Sequence changes in a minibinder against an archaeal MoaD/ThiS family protein

The starting design is an 83-residue helical minibinder that rests its second and third helices, and the loop leading into helix 2, against a MoaD/ThiS family protein from a Candidatus Bathyarchaeota archaeon. All structures and binding effects described here are computed predictions, not experimental findings.

Target sequence: MKVKLKLYGDLKAKANKSEIELSMPKGSKVRDLLFIISKNFNEEFKEALLNSSGKLKPTIIMLVNGRNIDFINKLETQLADGDIISLVPAVFGG

Starting binder sequence: SEEEEEENEELVNLLVEFLKEASKQPKEALKILKKSFRGEAKDPKGKEKLKEFAKRQLDSLKDKRPKQYKRFEKRFKEKGLLQ

Folding the sequences together gives this model.
């Protein structure tokens, strides 16, 4: 399946892109997306998004099709083909 | 009720204003966040989680921008985003 990351603020700058398409196994969850990011993206981008344990930093808002994952199922939020995942830094710097 | 909807809109607008000032988000990001917050505010459980989110975002500023933190902490309490 394919999902599209939309990047805002500092994440957009560090990735030098506003959008990234990722392929991942059907039935993947947000936690699997974060694992793929931890393995396949440059260190500067990973450090902007993830804490040292590989979890999403509390200063990052993740929306799946416009809904904050905190209001769905957090890391266990199920992803589907064609999902749009928006990554928004909520607090600058840190 | 009409009063509840007005209160919800005030909460959403304050949270969006906070994120605009604190995170310097582009206008397009603020639009998607505002729509998301409005959706969550309609449900009592979603509104409770929105308040928890707001507190988490505010607390992330406490050490780095204490003046901004204190200003918004006061406003969050006044509008019911924080106790």
């Amino acid at each position: 399946m394919k999902v599209k990351l939309k990047l805002y603020g500092d994440l957009k700058a560090k990735a030098n892109k506003s959008e990234i398409e990722l392929s991942m196994p059907k039935g993947s969850k947000v936690r699997d997306l974060l694992f793929i990011i931890s393995k396949n993206f440059n260190e500067e981008f990973k450090e902007a998004l993830l804490n040292s344990s590989g979890k999403l930093k509390p200063t990052i808002i993740m929306l799946v099709n416009g809904r904050n994952i905190d209001f769905i199922n957090k890391l266990e939020t199920q992803l589907a083909d064609g999902d749009i995942i928006s990554l928004v830094p909520a607090v600058f710097g840190g | 009720s009409e009063e509840e909807e007005e209160e919800n809109e005030e909460l959403v607008n304050l949270l969006v204003e906070f994120l605009k000032e604190a995170s310097k988000q582009p206008k397009e990001a603020l639009k998607i966040l505002k729509k998301s917050f409005r959706g969550e505010a309609k449900d009592p459980k979603g509104k409770e989680k929105l308040k928890e989110f707001a507190k988490r975002q505010l607390d992330s500023l406490k050490d780095k921008r204490p003046k901004q933190y204190k200003r918004f902490e006061k406003r969050f309490k006044e509008k019911g985003l924080l106790q």

Helix 2 lies across the target's strands, with binder E28, A29 and I32 against target Y8, and binder L33 against target I61 and V88. Binder E40 and R56 form salt bridges with target R67 and D70, respectively, while the loop meets the target's C-terminal tail at P89 and V91. Each variant is made from, and compared with, the best design so far.

The first variant, S36→K, changes a helix 2 serine that touches target L63 and hydrogen-bonds to the backbone of target G66. Predicted affinity is lower, and the starting design stays. The variant has no reliable modelled placement, but lysine is plausibly too long to make the same close backbone bond.

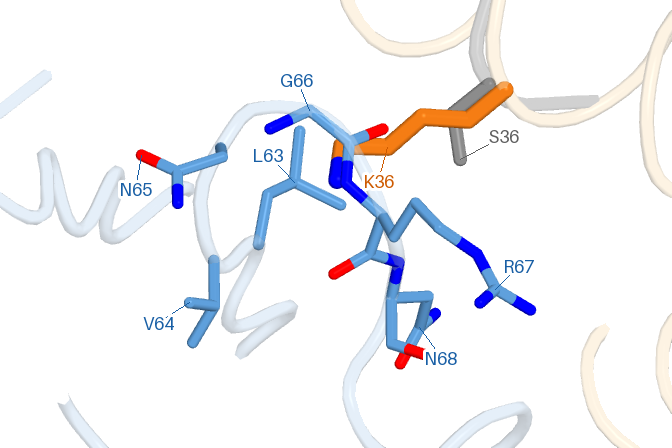
S36→K, with the variant laid onto the earlier pose, shows the old side chain in gray, the new one in orange and target residues L63 through N68 in blue. In every panel, a dashed line is a polar contact in that particular model; the text counts only contacts that most of the models share.

P26→A replaces a loop proline that only grazes target G9. The variant is superior by the score, and the change is carried forward. A26 lightly brushes target V88, P89 and A90. Binder Q25 moves its hydrogen bond from the backbone of target P89 to that of D10, binder E28 gains one to the backbone of target G9, and binder S23 leaves target V91. Removing the rigid proline may let the loop and its neighbours settle more favorably.

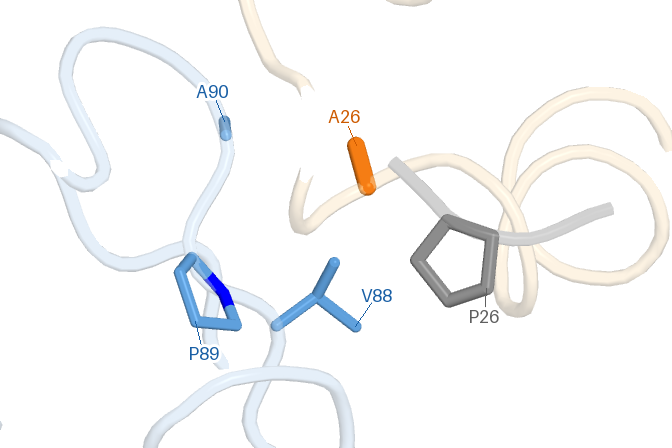
P26→A is shown near target V88, P89 and A90, with the old binder laid onto the new pose.

In helix 2, A29→I enlarges a residue that sits against target Y8 and V88. This lowers predicted affinity, so the variant is set aside. No dependable pose emerges. The branched side chain may be hard to accommodate with the rest of the interface as it stands.

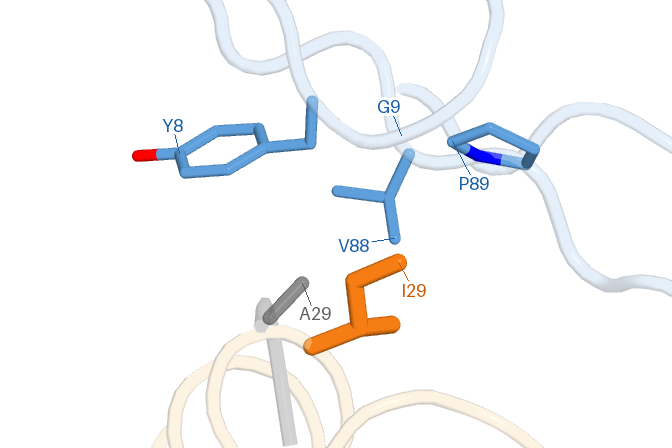
A29→I appears beside target Y8, G9, V88 and P89.

The next variant combines Q25→I/A29→I/S36→N/G39→R. Beforehand, binder Q25 bonds to the backbone of target D10 and touches P89, A29 meets target Y8 and V88, S36 engages target L63 and G66, and G39 has no lasting contact. Predicted affinity is higher, and all four changes are kept.

The binder shifts on the target. I25 lies against target V88 and A90, and I29 against target Y8 and V88. N36 bonds to the backbones of target G66 and N68 and touches F71, while R39 sits near the like-charged target R67. Binder E28 loses its contacts, but binder I32 reaches target G66, F37 reaches target F71, and E52 forms a salt bridge with target K74. The shift may make room for I29, which is unfavorable alone, although no single change can be credited with the gain.

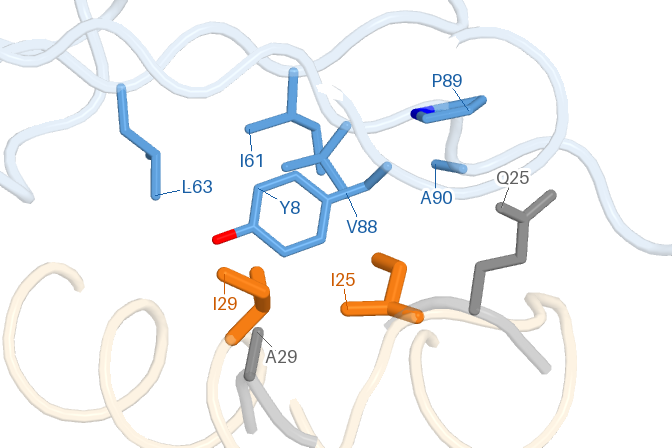
Q25→I/A29→I is shown with target Y8, V88, A90 and nearby residues, with the old binder laid onto the new pose.

E21→Y/A22→F/F53→I/R56→V alters helices 1 and 3. Binder E21 has no steady partner, and A22 skims target A90 and F92. F53 rests on target I61, D70 and F71, while R56 touches target P58 and pairs with D70. By the score the variant is inferior, and it is dropped. Y21 remains unengaged, F22 meets target V91, V56 meets target P58 and T59 without the salt bridge, and I53 keeps target D70 and F71 but loses I61. The shorter reach at position 53 is one possible cause among the four changes.

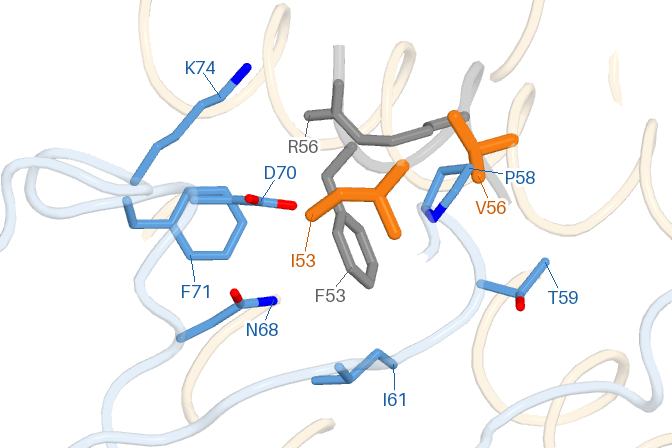
F53→I/R56→V is drawn among target residues including P58, T59, I61, D70 and F71.

F53→K changes only the phenylalanine that spans target I61, D70 and F71. Predicted affinity is far lower, so F53 stays. The variant cannot be placed with confidence. The likely problem is that a flexible, charged chain cannot replace a broad ring between the nonpolar side chains of target I61 and F71.

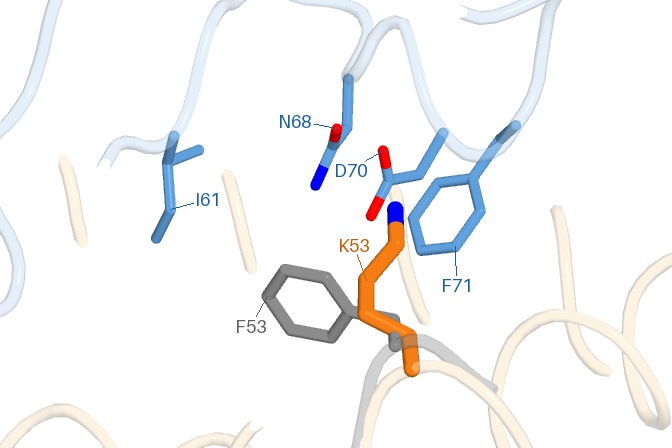
F53→K is shown against target I61, N68, D70 and F71, with the variant laid onto the earlier pose.

N36→A/E40→D shortens two helix 2 residues that touch target F71, with N36 also bonding to the backbones of target G66 and N68. The pair is far inferior by the score and is discarded. Its bound arrangement is uncertain. Alanine cannot make side-chain hydrogen bonds, and aspartate may fall short of target F71, so either change could be responsible.

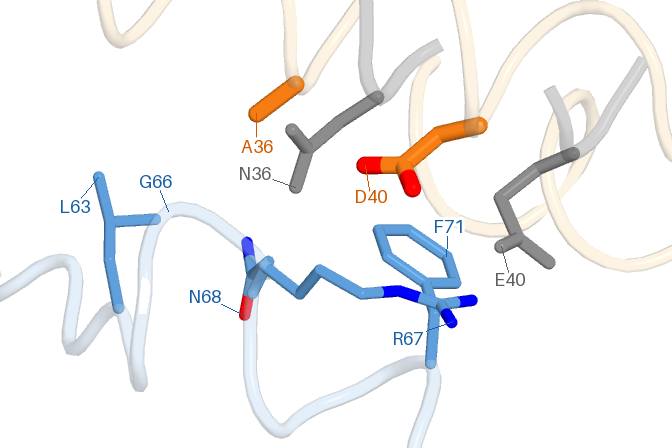
N36→A/E40→D appears with target L63, G66, R67, N68 and F71.

In K24→E/R39→F/E40→M/R56→W, the outgoing K24 touches target F92, R39 lies near target R67, E40 touches target F71, and R56 engages target P58 and D70. The result is a large fall in predicted affinity, and none of the changes is kept. Any relief from removing the like charge at position 39 appears to be outweighed, but without a trustworthy pose the cause cannot be located.

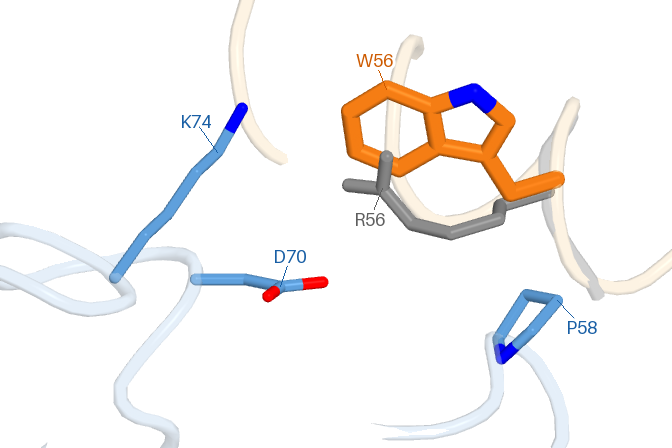
R56→W is shown near target P58, D70 and K74, with the variant laid onto the earlier pose.

S23→W puts a large aromatic residue in place of a loop serine that touches target A90. This variant is inferior by the score, and serine is retained. W23 contacts target I61, A90 and V91 and bonds to the A90 backbone, while binder I25 loses its hold on A90. The added contacts do not explain the decline, though the ring may crowd the neighbouring loop residues.

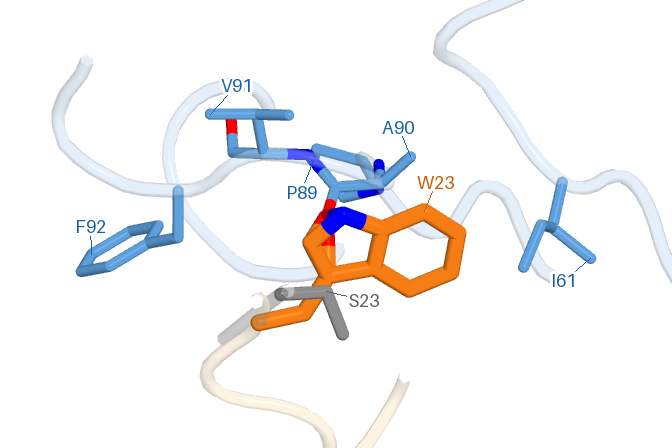
S23→W is drawn beside target I61 and P89 through F92.

I25→M/F37→H/L50→R/R56→Q spans the loop and two helices. Binder I25 covers target V88 and A90, F37 and L50 both lean on target F71, and R56 meets target P58 and D70. Predicted affinity is much lower, leaving the best design so far unchanged. No reliable complex is obtained. Placing polar histidine and charged arginine around target F71 may spoil its nonpolar surroundings, but neither change is tested alone.

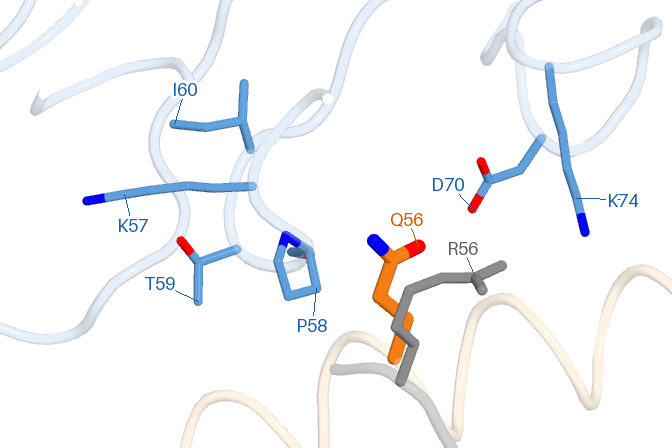
R56→Q is shown with target K57 through I60, D70 and K74, with the variant laid onto the earlier pose.

R56→S isolates the arginine that rests on target P58 and forms the salt bridge with D70. Predicted affinity is essentially unchanged, and the best design so far keeps R56. S56 makes no persistent contact, which suggests that the bridge contributes little, as is common for ion pairs exposed to water. Its loss alone is therefore unlikely to explain the earlier variants that altered this position.

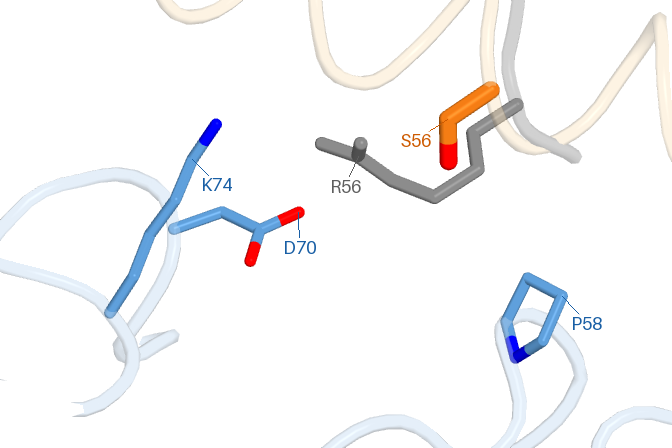
R56→S appears near target P58, D70 and K74.

L33→E introduces a charge in helix 2, where leucine contacts target I61. The variant proves superior by the score and becomes the best design so far. E33 lies against target N68 and hydrogen-bonds to it, while binder N36 gives up its bond to the N68 backbone. Position 33 seems to border both nonpolar and polar surface, so a carboxylate that accepts a hydrogen bond can be more useful there than leucine.

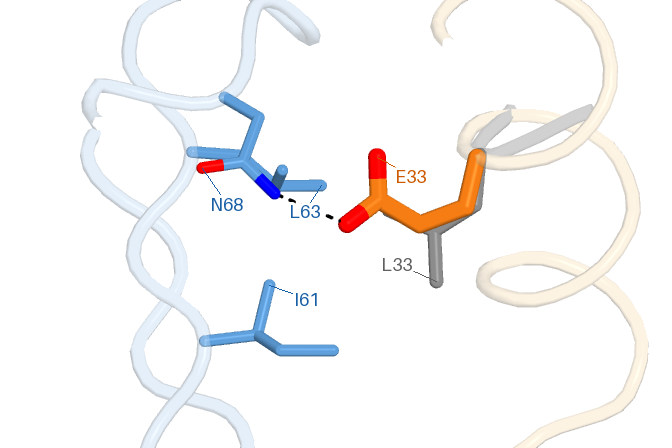
L33→E is drawn with target I61, L63 and N68.

In helix 1, F18→M replaces a ring that rests against target V91. Predicted affinity drops sharply, and F18 is retained. M18 has no stable target contact. Binder R56 also loses a hydrogen bond to the backbone of target P58 and comes near the like-charged target K74. The rigid ring may both hold the target's tail and help position helix 3.

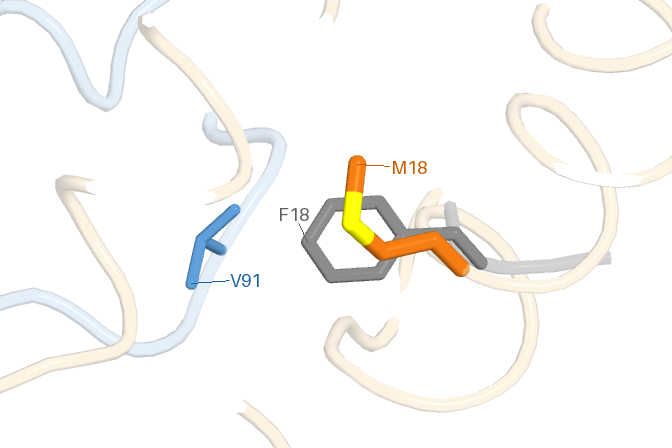
F18→M is shown beside target V91.

A22→W/S23→M enlarges two residues along the target's tail. Binder A22 shares a backbone-to-backbone hydrogen bond with target F92, and S23 touches target A90 and V91 and bonds to the A90 backbone. The pair gives lower predicted affinity and is not kept. W22 preserves the backbone bond and adds contact with target F92, while M23 reaches target I61, V88, P89 and A90 but lacks serine's hydrogen bond. Binder L19 and K24 also gain contacts. As with S23→W, extra contact brings no benefit, perhaps because the tail fits best against small residues here.

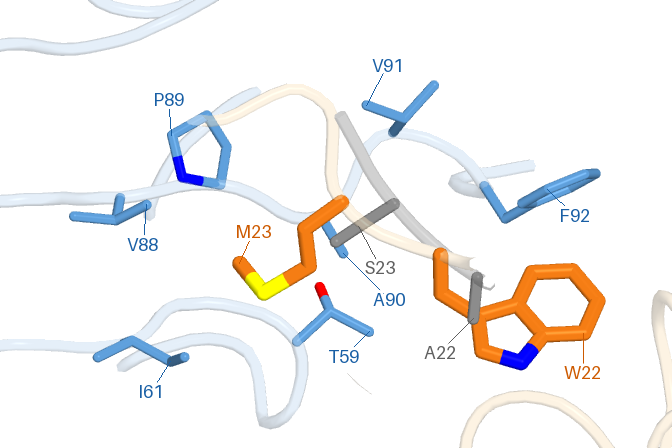
A22→W/S23→M appears with target T59, I61 and V88 through F92.

E33→W replaces the helix 2 glutamate that lies against target N68 and hydrogen-bonds to it. By the score the variant is far inferior, so E33 stays. No convincing bound position is found. Since both leucine and glutamate fit here, tryptophan is probably too bulky, and it also lacks the carboxylate that pairs with target N68.

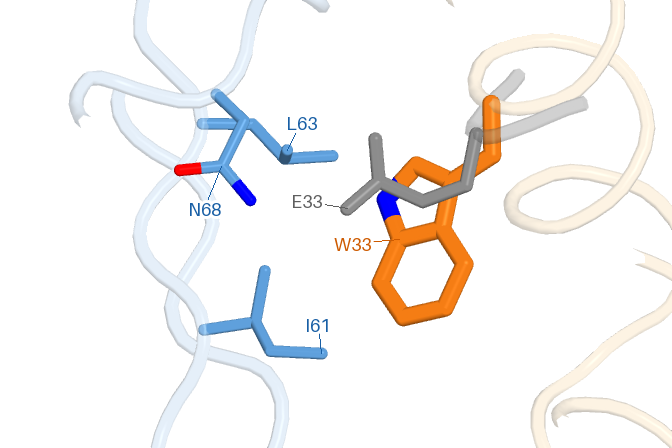
E33→W is shown with target I61, L63 and N68.

L50→V/Q57→H changes two helix 3 residues. L50 touches target F71, and Q57 bonds to the backbone of target P58 and touches V91. Predicted affinity is higher, and both changes are adopted. V50 still meets target F71, while H57 loses the hydrogen bond and lies against target T59, I61 and V91. Its ring may fill the space between the target's strand and tail, although the two changes cannot be separated.

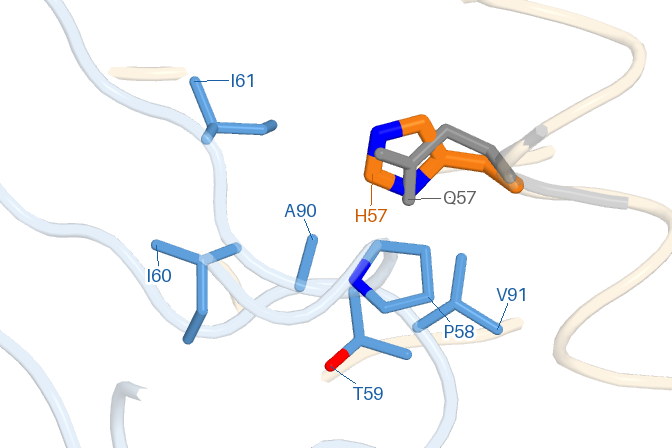
Q57→H is drawn among target P58 through I61, A90 and V91.

The L50→V/Q57→H variant is the best design overall. It carries Q25→I/P26→A/A29→I/L33→E/S36→N/G39→R/L50→V/Q57→H, is far superior to the starting design by the score, and has a confidently predicted interface.

Final binder sequence: SEEEEEENEELVNLLVEFLKEASKIAKEILKIEKKNFRREAKDPKGKEKVKEFAKRHLDSLKDKRPKQYKRFEKRFKEKGLLQ

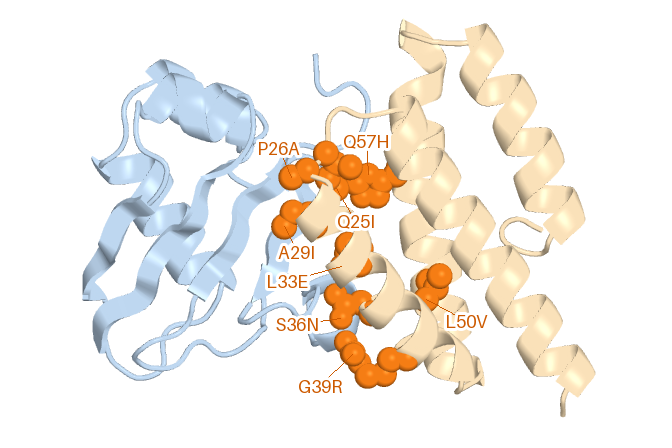
The whole final complex is shown with the target in pale blue, the binder in pale orange and the side chains that differ from the start as orange spheres.

Against this target, the predictions favor a binder that covers three largely nonpolar patches. Binder F37, V50 and F53 surround target F71, with the ring of F53 also reaching target I61. Binder F18 and H57 meet the tail at target V91. Binder I25, A26 and I29 cover target Y8, V88 and A90, although the two isoleucines are favored only as part of a combined change. Single changes most clearly support phenylalanine at positions 18 and 53, and alanine over proline at 26. Between the patches, the predictions favor moderately sized polar side chains, with binder E33 hydrogen-bonding to target N68 and binder N36 to the backbone of target G66.

The same predictions argue against bulky residues at binder positions 23 and 33, lysine at 36 or 53, and methionine at 18. Less certainly, they disfavor polar or charged replacements at 37 and 50. The salt bridge from binder R56 to target D70 appears dispensable, and added contact alone does not ensure higher predicted affinity.